Side-chain replacements in an antibody Fv against GroES

The target is the co-chaperonin GroES from Polynucleobacter necessarius subsp. necessarius.

Target sequence, whose residues carry no prefix: MNLRPLHDRVIIKRLDQESKTASGIIIPDAAAEKPDQGEVLAVGPGKRDDGGKLNAPDVKVGDRVLFGKYAGQTVKVDSEELIVMREDDIMAVVQK

Starting Fv, with heavy (H:) and light (L:) chains each numbered sequentially: VH: QVQLVQSGAEVKKPGSSVKVSCKASGGSLRLYIMSWVRQAPGQGLEWMGSISSLVGTTNYAQKFQGRVTITADESTSTAYMELSSLRSEDTAVYYCARQRLRAFRHWGQGTLVTVSS VL: DIQMTQSPSSVSASVGDRVTITCRASQGIDSDLNWYQQKPGKAPKLLIYAASTLYSGVPSRFSGSGSGTDFTLTISSLQPEDFATYYCQQSYSGYTFGQGTKVEIK

The two are predicted to dock like this:
Amino acid sequence: MNLRPLHDRVIIKRLDQESKTASGIIIPDAAAEKPDQGEVLAVGPGKRDDGGKLNAPDVKVGDRVLFGKYAGQTVKVDSEELIVMREDDIMAVVQK
Amino acid sequence: QVQLVQSGAEVKKPGSSVKVSCKASGGSLRLYIMSWVRQAPGQGLEWMGSISSLVGTTNYAQKFQGRVTITADESTSTAYMELSSLRSEDTAVYYCARQRLRAFRHWGQGTLVTVSS
Amino acid sequence: DIQMTQSPSSVSASVGDRVTITCRASQGIDSDLNWYQQKPGKAPKLLIYAASTLYSGVPSRFSGSGSGTDFTLTISSLQPEDFATYYCQQSYSGYTFGQGTKVEIK
Repeated sequence: MNLRPLHDRVIIKRLDQESKTASGIIIPDAAAEKPDQGEVLAVGPGKRDDGGKLNAPDVKVGDRVLFGKYAGQTVKVDSEELIVMREDDIMAVVQK
Repeated sequence: QVQLVQSGAEVKKPGSSVKVSCKASGGSLRLYIMSWVRQAPGQGLEWMGSISSLVGTTNYAQKFQGRVTITADESTSTAYMELSSLRSEDTAVYYCARQRLRAFRHWGQGTLVTVSS
Repeated sequence: DIQMTQSPSSVSASVGDRVTITCRASQGIDSDLNWYQQKPGKAPKLLIYAASTLYSGVPSRFSGSGSGTDFTLTISSLQPEDFATYYCQQSYSGYTFGQGTKVEIK
């Protein structure tokens, strides 16, 4: 089963603890309102503006992103949890 | 732990095709992007292309566009790279690699393909 | 395609030496730059990604720096197991490797 995100939707996999530690950003599991981190696995084609032009999301496959812990919708693929969220739910691309 | 096991060495004639396999242990291919990188004897590394099984798309380096086909079989957790119209300069070790955060973190052992008449 | 140029092509060094390898991109690539180590007959191993982030299990004597077009890999005190060929790789648009830098025993 393939998942192709529509519009400005992005598919994200939460990073495991090892990957989060490597970035230098530590998010405790008990910190409910703290943001989480994930890897972008797929990016939708974007939204059309008033002139009909397609505006792609400002993230790319393989980006490490920061998002609200409860942002988006969780789906299971092959026993792994993925998150489908809109671009606006992504707070930042982590660049270090 | 992820292990990538590739098919054995091959000797091919010019003009033929080769298909190299890469089996991933311990998981689904769907959740990872798989890339293929080659290295001619005594030379550097050259990326050939990638496949996202999640989306069902491929991305090929321009140099190989039209000659390379990358596929994946989810049921066997195996990715494939087929290179057609082989020439002597295609003699190389071919690696598969699993990428995360756009870095090639796990590599197969490599497959030597020798193209000679 | 984005071209990656490494220098030097090779370096002769002794155990304990500080080794610096540079990599230059033909256009801006932000911090989308990785470094790999390869020993003869073996697959490459990731050392550093995102220009400066040390991969899990890599010794702290390895460090990376740079952004934009100019990047550096530094080995602060060369060890016997560090004699290898090192490659940079951009991950900004597609993937392109530098030509490699061989670090040899003096």

All structures here are computed rather than measured, so every effect on binding is a prediction.

1. The variant with S to R at position H:28, in CDR-H1, shows a predicted loss in affinity against the target. The original serine lies against D78, in a target loop, and forms a hydrogen bond with it. Arginine might seem a natural partner for an aspartate, but the variant cannot be placed reliably on the target. One possibility is that the spacing suits a short hydroxyl side chain better than a long, charged one. The starting design remains the incumbent.

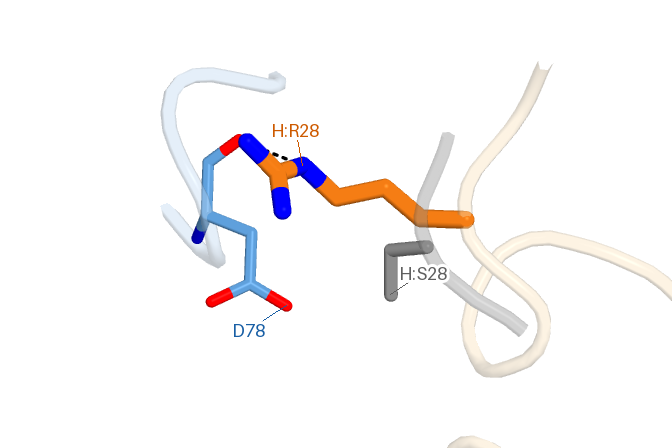
S to R at position H:28 near target D78, with the old side chain in gray, the new one in orange and the target in blue. Only one of the repeated predictions is pictured each time, with dashes for its possible hydrogen bonds; the text counts only contacts that most of the models share.

2. With Y to E at position H:32, also in CDR-H1, the binder is expected to bind far worse. The tyrosine only grazes target K13, and with glutamate the model finds no dependable binding arrangement. So slight a contact does not explain so large a loss. The ring may support the loop or cover surface where a carboxylate would be costly to bury. The tyrosine stays.

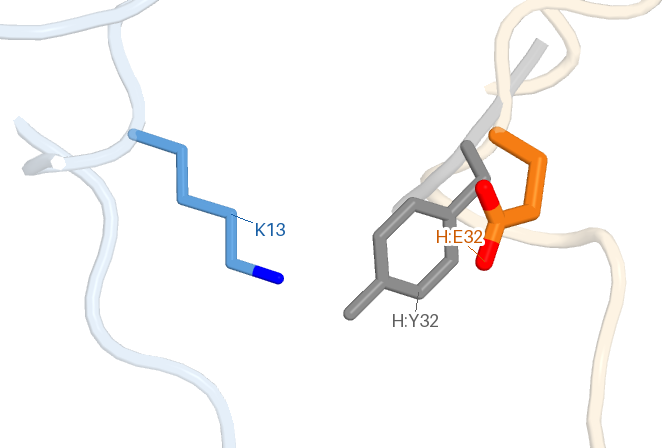
Y to E at position H:32, shown with target K13.

3. Where R to I is made at position H:30, in CDR-H1, predicted affinity climbs. The arginine forms a salt bridge with target D78, hydrogen bonds to N2 and the M1 backbone, and rests against M1 and V77. Isoleucine merely brushes D78. In addition, H:S28 loses its hold on D78 and H:L31 leaves V77, while the framework residue H:E74 gains a hydrogen bond to the M1 backbone. The lost contacts make the gain hard to explain, although arginine's polar bonds may not repay the cost of ordering and desolvating it. This variant becomes the incumbent.

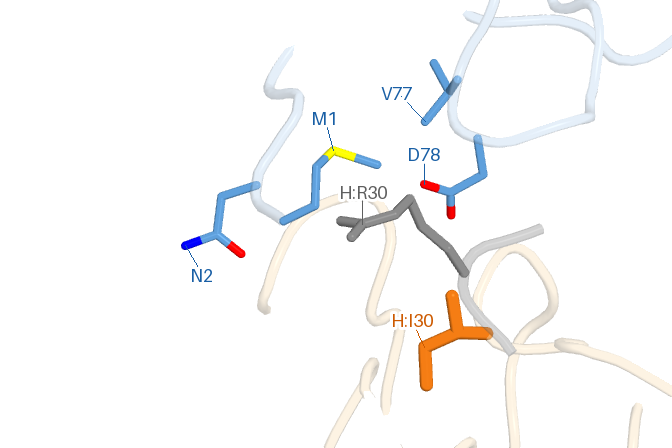
R to I at position H:30, shown with target M1, N2, V77 and D78.

4. The variant with L to F at position H:29, in CDR-H1, gives a predicted gain in affinity. Neither side chain makes a lasting contact with the target. The neighboring H:S28, however, now sits against target E80 and hydrogen bonds to it, while L:S56 loses a hydrogen bond to E18. The effect is presumably indirect, with the larger ring perhaps settling the loop within the antibody. The replacement joins H:I30 in the incumbent.

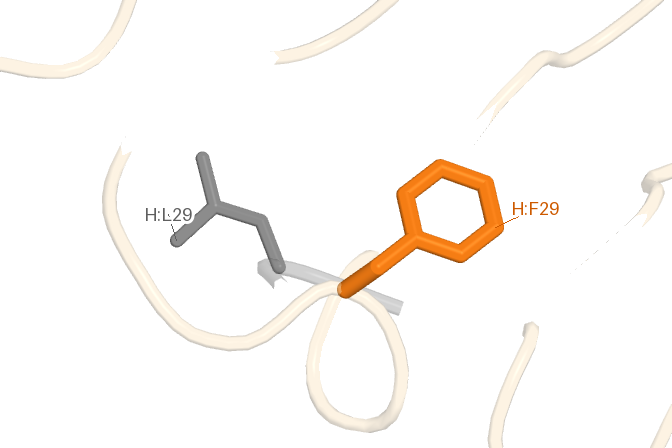
L to F at position H:29, with no target residue close enough to be drawn.

5. With D to S at position L:30, in CDR-L1, the binder is expected to bind about as well as the incumbent. Both residues make only glancing contact with Q95, near the target's C terminus. The negative charge appears to contribute little at this edge of the interface, and the replacement is not kept.

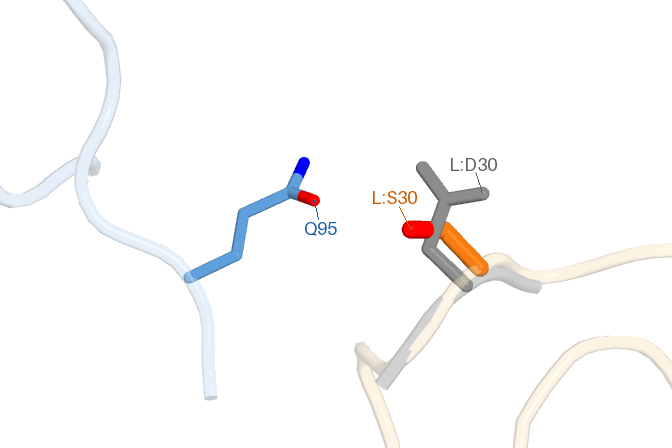
D to S at position L:30, shown with target Q95.

6. Where L to D is made at position H:31, in CDR-H1, modeled affinity falls sharply. The leucine packs against K13, E80 and L82 on the target's strands, whereas aspartate retains only a faint contact with K13. The binder shifts, bringing H:I33 and H:S52 onto L41 but breaking both the H:S28 contact with E80 and the backbone hydrogen bond between H:L54 and L3. The likely cause is that a short carboxylate cannot cover nonpolar surface and brings like charge close to E80. The incumbent keeps its leucine.

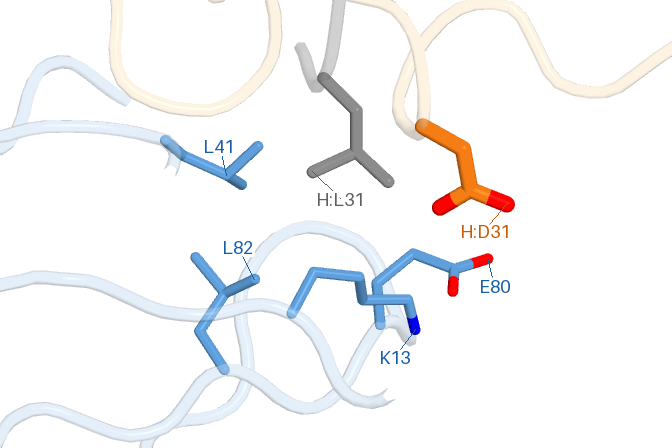
L to D at position H:31, shown with target K13, L41, E80 and L82.

7. The variant with R to K at position H:102, in CDR-H3, registers a predicted loss in affinity. Lysine preserves the salt bridge with target D63 and the packing on G62, and like arginine it lies near the positive charge of K60. What disappears is the hydrogen bond to the V61 backbone. This suggests that charge alone is insufficient: arginine's broad guanidinium group can serve the carboxylate and the backbone together. The arginine is retained.

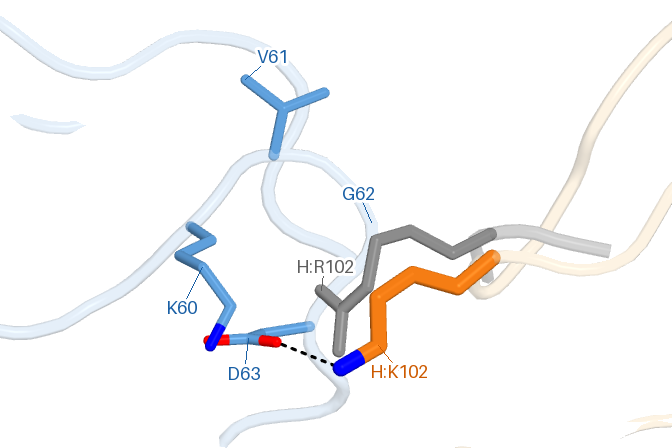
R to K at position H:102, shown with target K60, V61, G62 and D63.

8. With I to K at position H:30 and R to Q at position H:100, the binder is expected to bind much as before. In CDR-H1, lysine exchanges the isoleucine's contact with target D78 for packing on V77 and a hydrogen bond to the M1 backbone, which H:E74 releases. In CDR-H3, glutamine gives up the salt bridge with E39 and hardly reaches that residue. Meanwhile H:S28 moves from E80 to D78, and H:L31 and H:Y32 settle against L41. The replacements could each be neutral or could offset one another, and neither is carried forward.

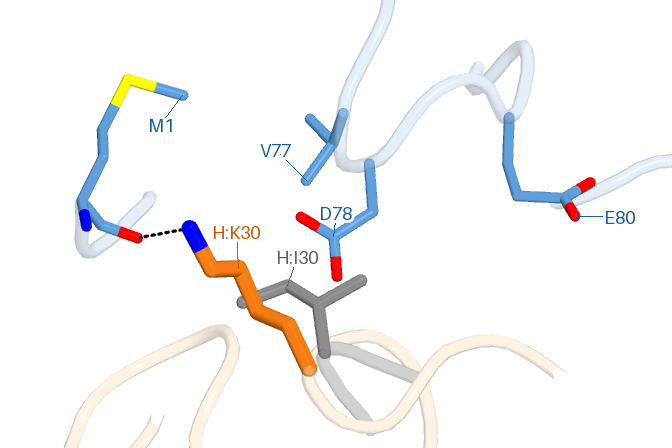
I to K at position H:30, shown with target M1, V77, D78 and E80.

9. Where L to Q is made at position H:54, in CDR-H2, predicted affinity drops steeply. The leucine occupies a hydrophobic patch formed by target L3, I11, L41 and L82, and its backbone hydrogen bonds to that of L3. Glutamine loses all of this and lies against E80 instead. As the binder shifts, H:I33 and H:S52 meet L41, but H:S28 leaves E80 and H:L31 leaves K13. A polar amide is probably a poor match for these aliphatic side chains. The incumbent stands.

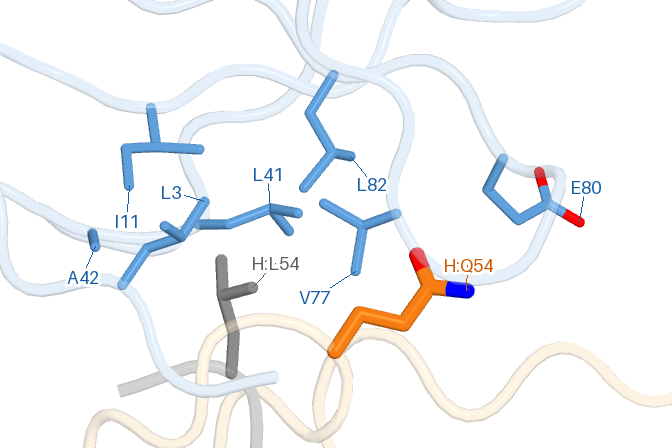
L to Q at position H:54, shown with target residues including L3, I11, L41, E80 and L82.

10. The variant with I to V at position H:30 shows essentially no change in predicted affinity. Although smaller, valine lies against target M1 and V77 as well as D78, the isoleucine's partner. The wider contact brings no evident benefit, which suggests that the exact packing here matters little. Isoleucine remains in the incumbent.

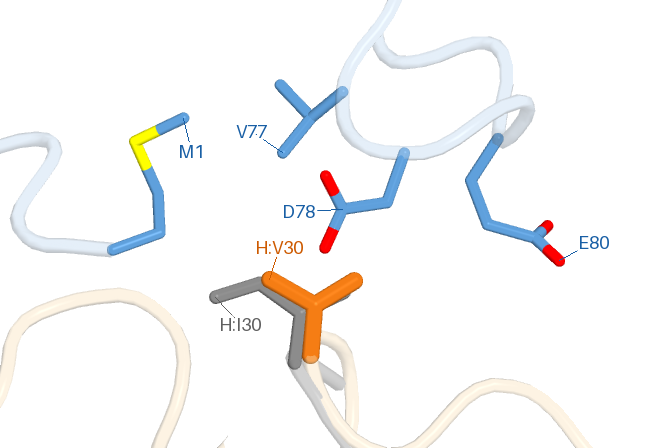
I to V at position H:30, shown with target M1, V77, D78 and E80.

11. With L to W at position H:54, the binder is expected to bind far more weakly. Where leucine nestles among target L3, I11, L41 and L82, tryptophan yields no trustworthy model of the complex. The indole is largely nonpolar, but it may be too bulky and rigid for the space. Taken with the glutamine variant, this implies that the patch selects for both shape and hydrophobicity. The leucine stays.

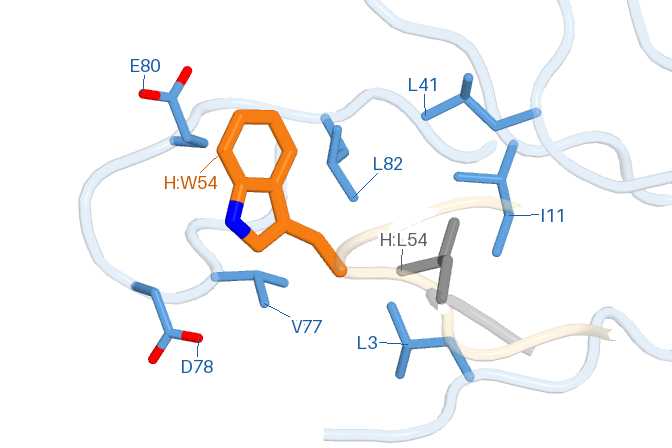
L to W at position H:54, shown with target residues including L3, I11, L41 and L82.

12. Where R to K at position H:102 is combined with Y to Q at position L:92, in CDR-L3, predicted affinity slips. Lysine again keeps its contacts with target G62 and D63 but lacks the hydrogen bond to V61, and this time it is no longer close to K60. Glutamine preserves the bond from L:92 to K60, which uses the binder's backbone. L:D32 loses its salt bridge with K60, while new contacts form from H:I33 to V61, H:S52 to L41 and H:L101 to L15. Lysine alone is already unfavorable, so the loss cannot be assigned to the glutamine. Neither replacement is kept.

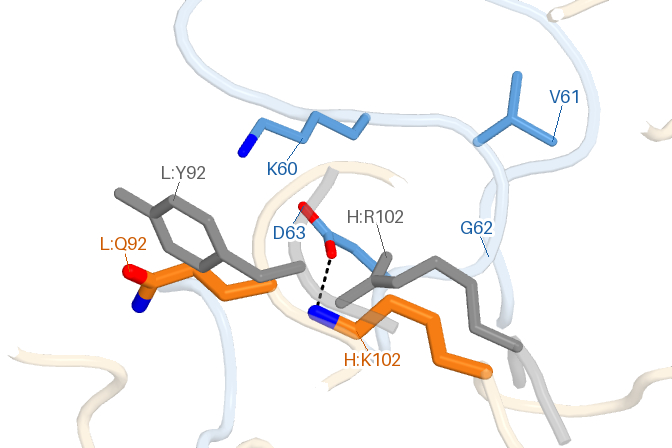
R to K at position H:102 and Y to Q at position L:92, shown with target K60, V61, G62 and D63.

13. The variant with G to E at position H:56, in CDR-H2, has about the same predicted affinity as the incumbent. Glycine scarcely meets target N2, whereas glutamate lies against it. There appears to be room for a side chain beside the target's N terminus, but little reward for this one. The glycine is retained.

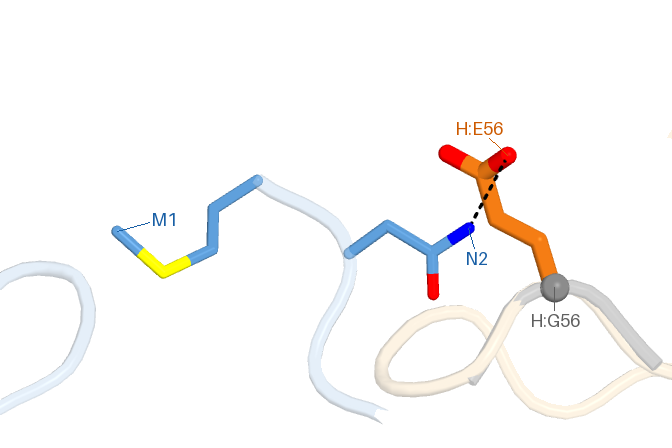
G to E at position H:56, shown with target M1 and N2.

14. With I to V at position H:33 and S to N at position H:52, the binder is expected to bind better. In CDR-H1, valine keeps the isoleucine's light contact with target V61 and drops the one with L41. In CDR-H2, asparagine hydrogen bonds to the backbone of L41, a residue the serine only skims. H:L31 also moves off K13 and onto L41 and V77, and H:S28 trades E80 for D78. The longer amide may reach the strand more readily, and the smaller valine may make room, but neither replacement is tested alone. Both enter the incumbent.

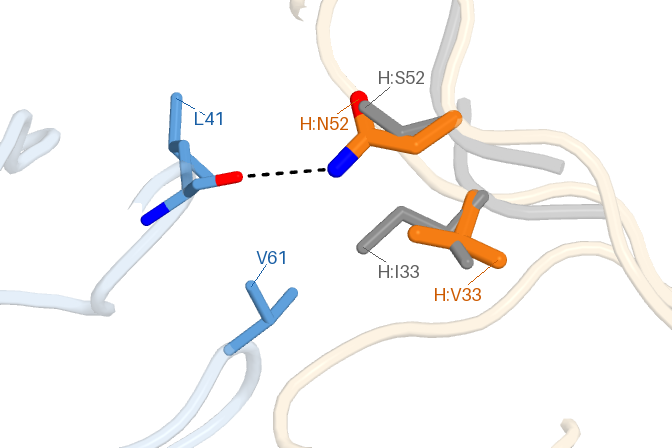
I to V at position H:33 and S to N at position H:52, shown with target L41 and V61.

15. Where D to S is made at position L:30 in this new incumbent, predicted affinity is roughly preserved. The aspartate now hydrogen bonds to target Q95, and serine does the same. A small polar group seems sufficient here, with or without charge. The incumbent is unchanged.

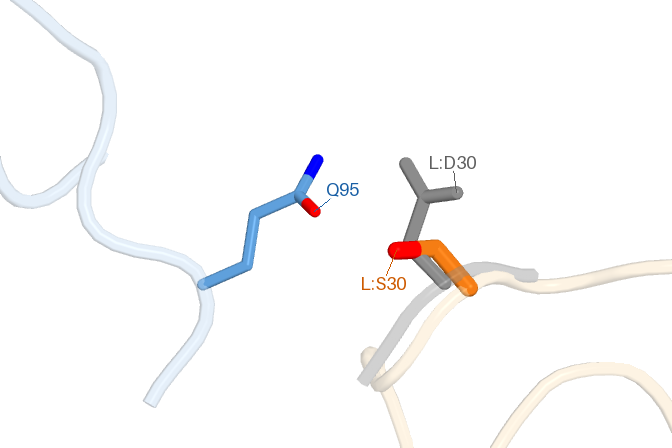
D to S at position L:30, shown with target Q95.

The best design overall is variant 14, which carries H:F29, H:I30, H:V33 and H:N52. Its interface is modeled with confidence, and its predicted binding is far better than that of the starting Fv.

Final sequence: VH: QVQLVQSGAEVKKPGSSVKVSCKASGGSFILYVMSWVRQAPGQGLEWMGSINSLVGTTNYAQKFQGRVTITADESTSTAYMELSSLRSEDTAVYYCARQRLRAFRHWGQGTLVTVSS VL: DIQMTQSPSSVSASVGDRVTITCRASQGIDSDLNWYQQKPGKAPKLLIYAASTLYSGVPSRFSGSGSGTDFTLTISSLQPEDFATYYCQQSYSGYTFGQGTKVEIK

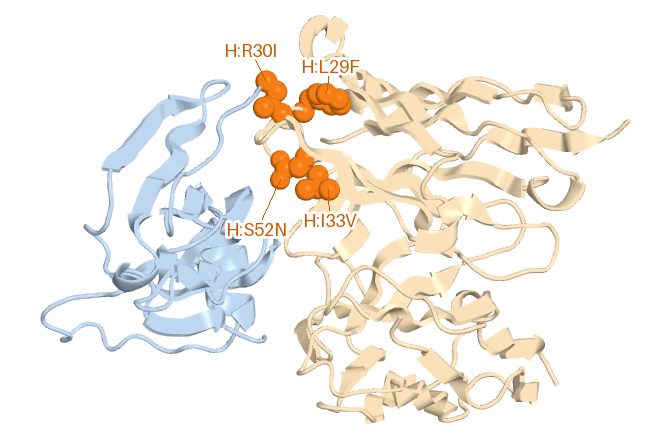
The final complex, with the target in pale blue, the binder in pale orange and the side chains that differ from the start as orange spheres.

Against this target, the predictions favor aliphatic side chains on the hydrophobic surface around L41 and L82. Leucine at H:54 covers these residues and L3, and leucine at H:31 extends the coverage toward V77 and E80. Tyrosine at H:32 lies alongside, against E39 and L41. Hydrogen bonds to the target's backbone surround this core, from CDR-H2 and H:E74 to M1, from H:L54 to L3, and from H:N52, favored in combination with H:V33, to L41.

On the polar side of the site, the models favor arginine at H:102, where it engages both D63 and the V61 backbone. Salt bridges from H:R100 to E39 and from L:D32 to K60 accompany it, though their individual worth is not established. In CDR-H1, the preferred residues are serine at H:28, phenylalanine at H:29 and isoleucine or valine at H:30. Positions L:30 and H:56 tolerate the replacements tried.

The predictions argue against acidic residues at H:31 and H:32, a polar or much bulkier residue at H:54, and lysine at H:102. They also disfavor arginine at H:28 and H:30, despite the nearby negative charge of target D78.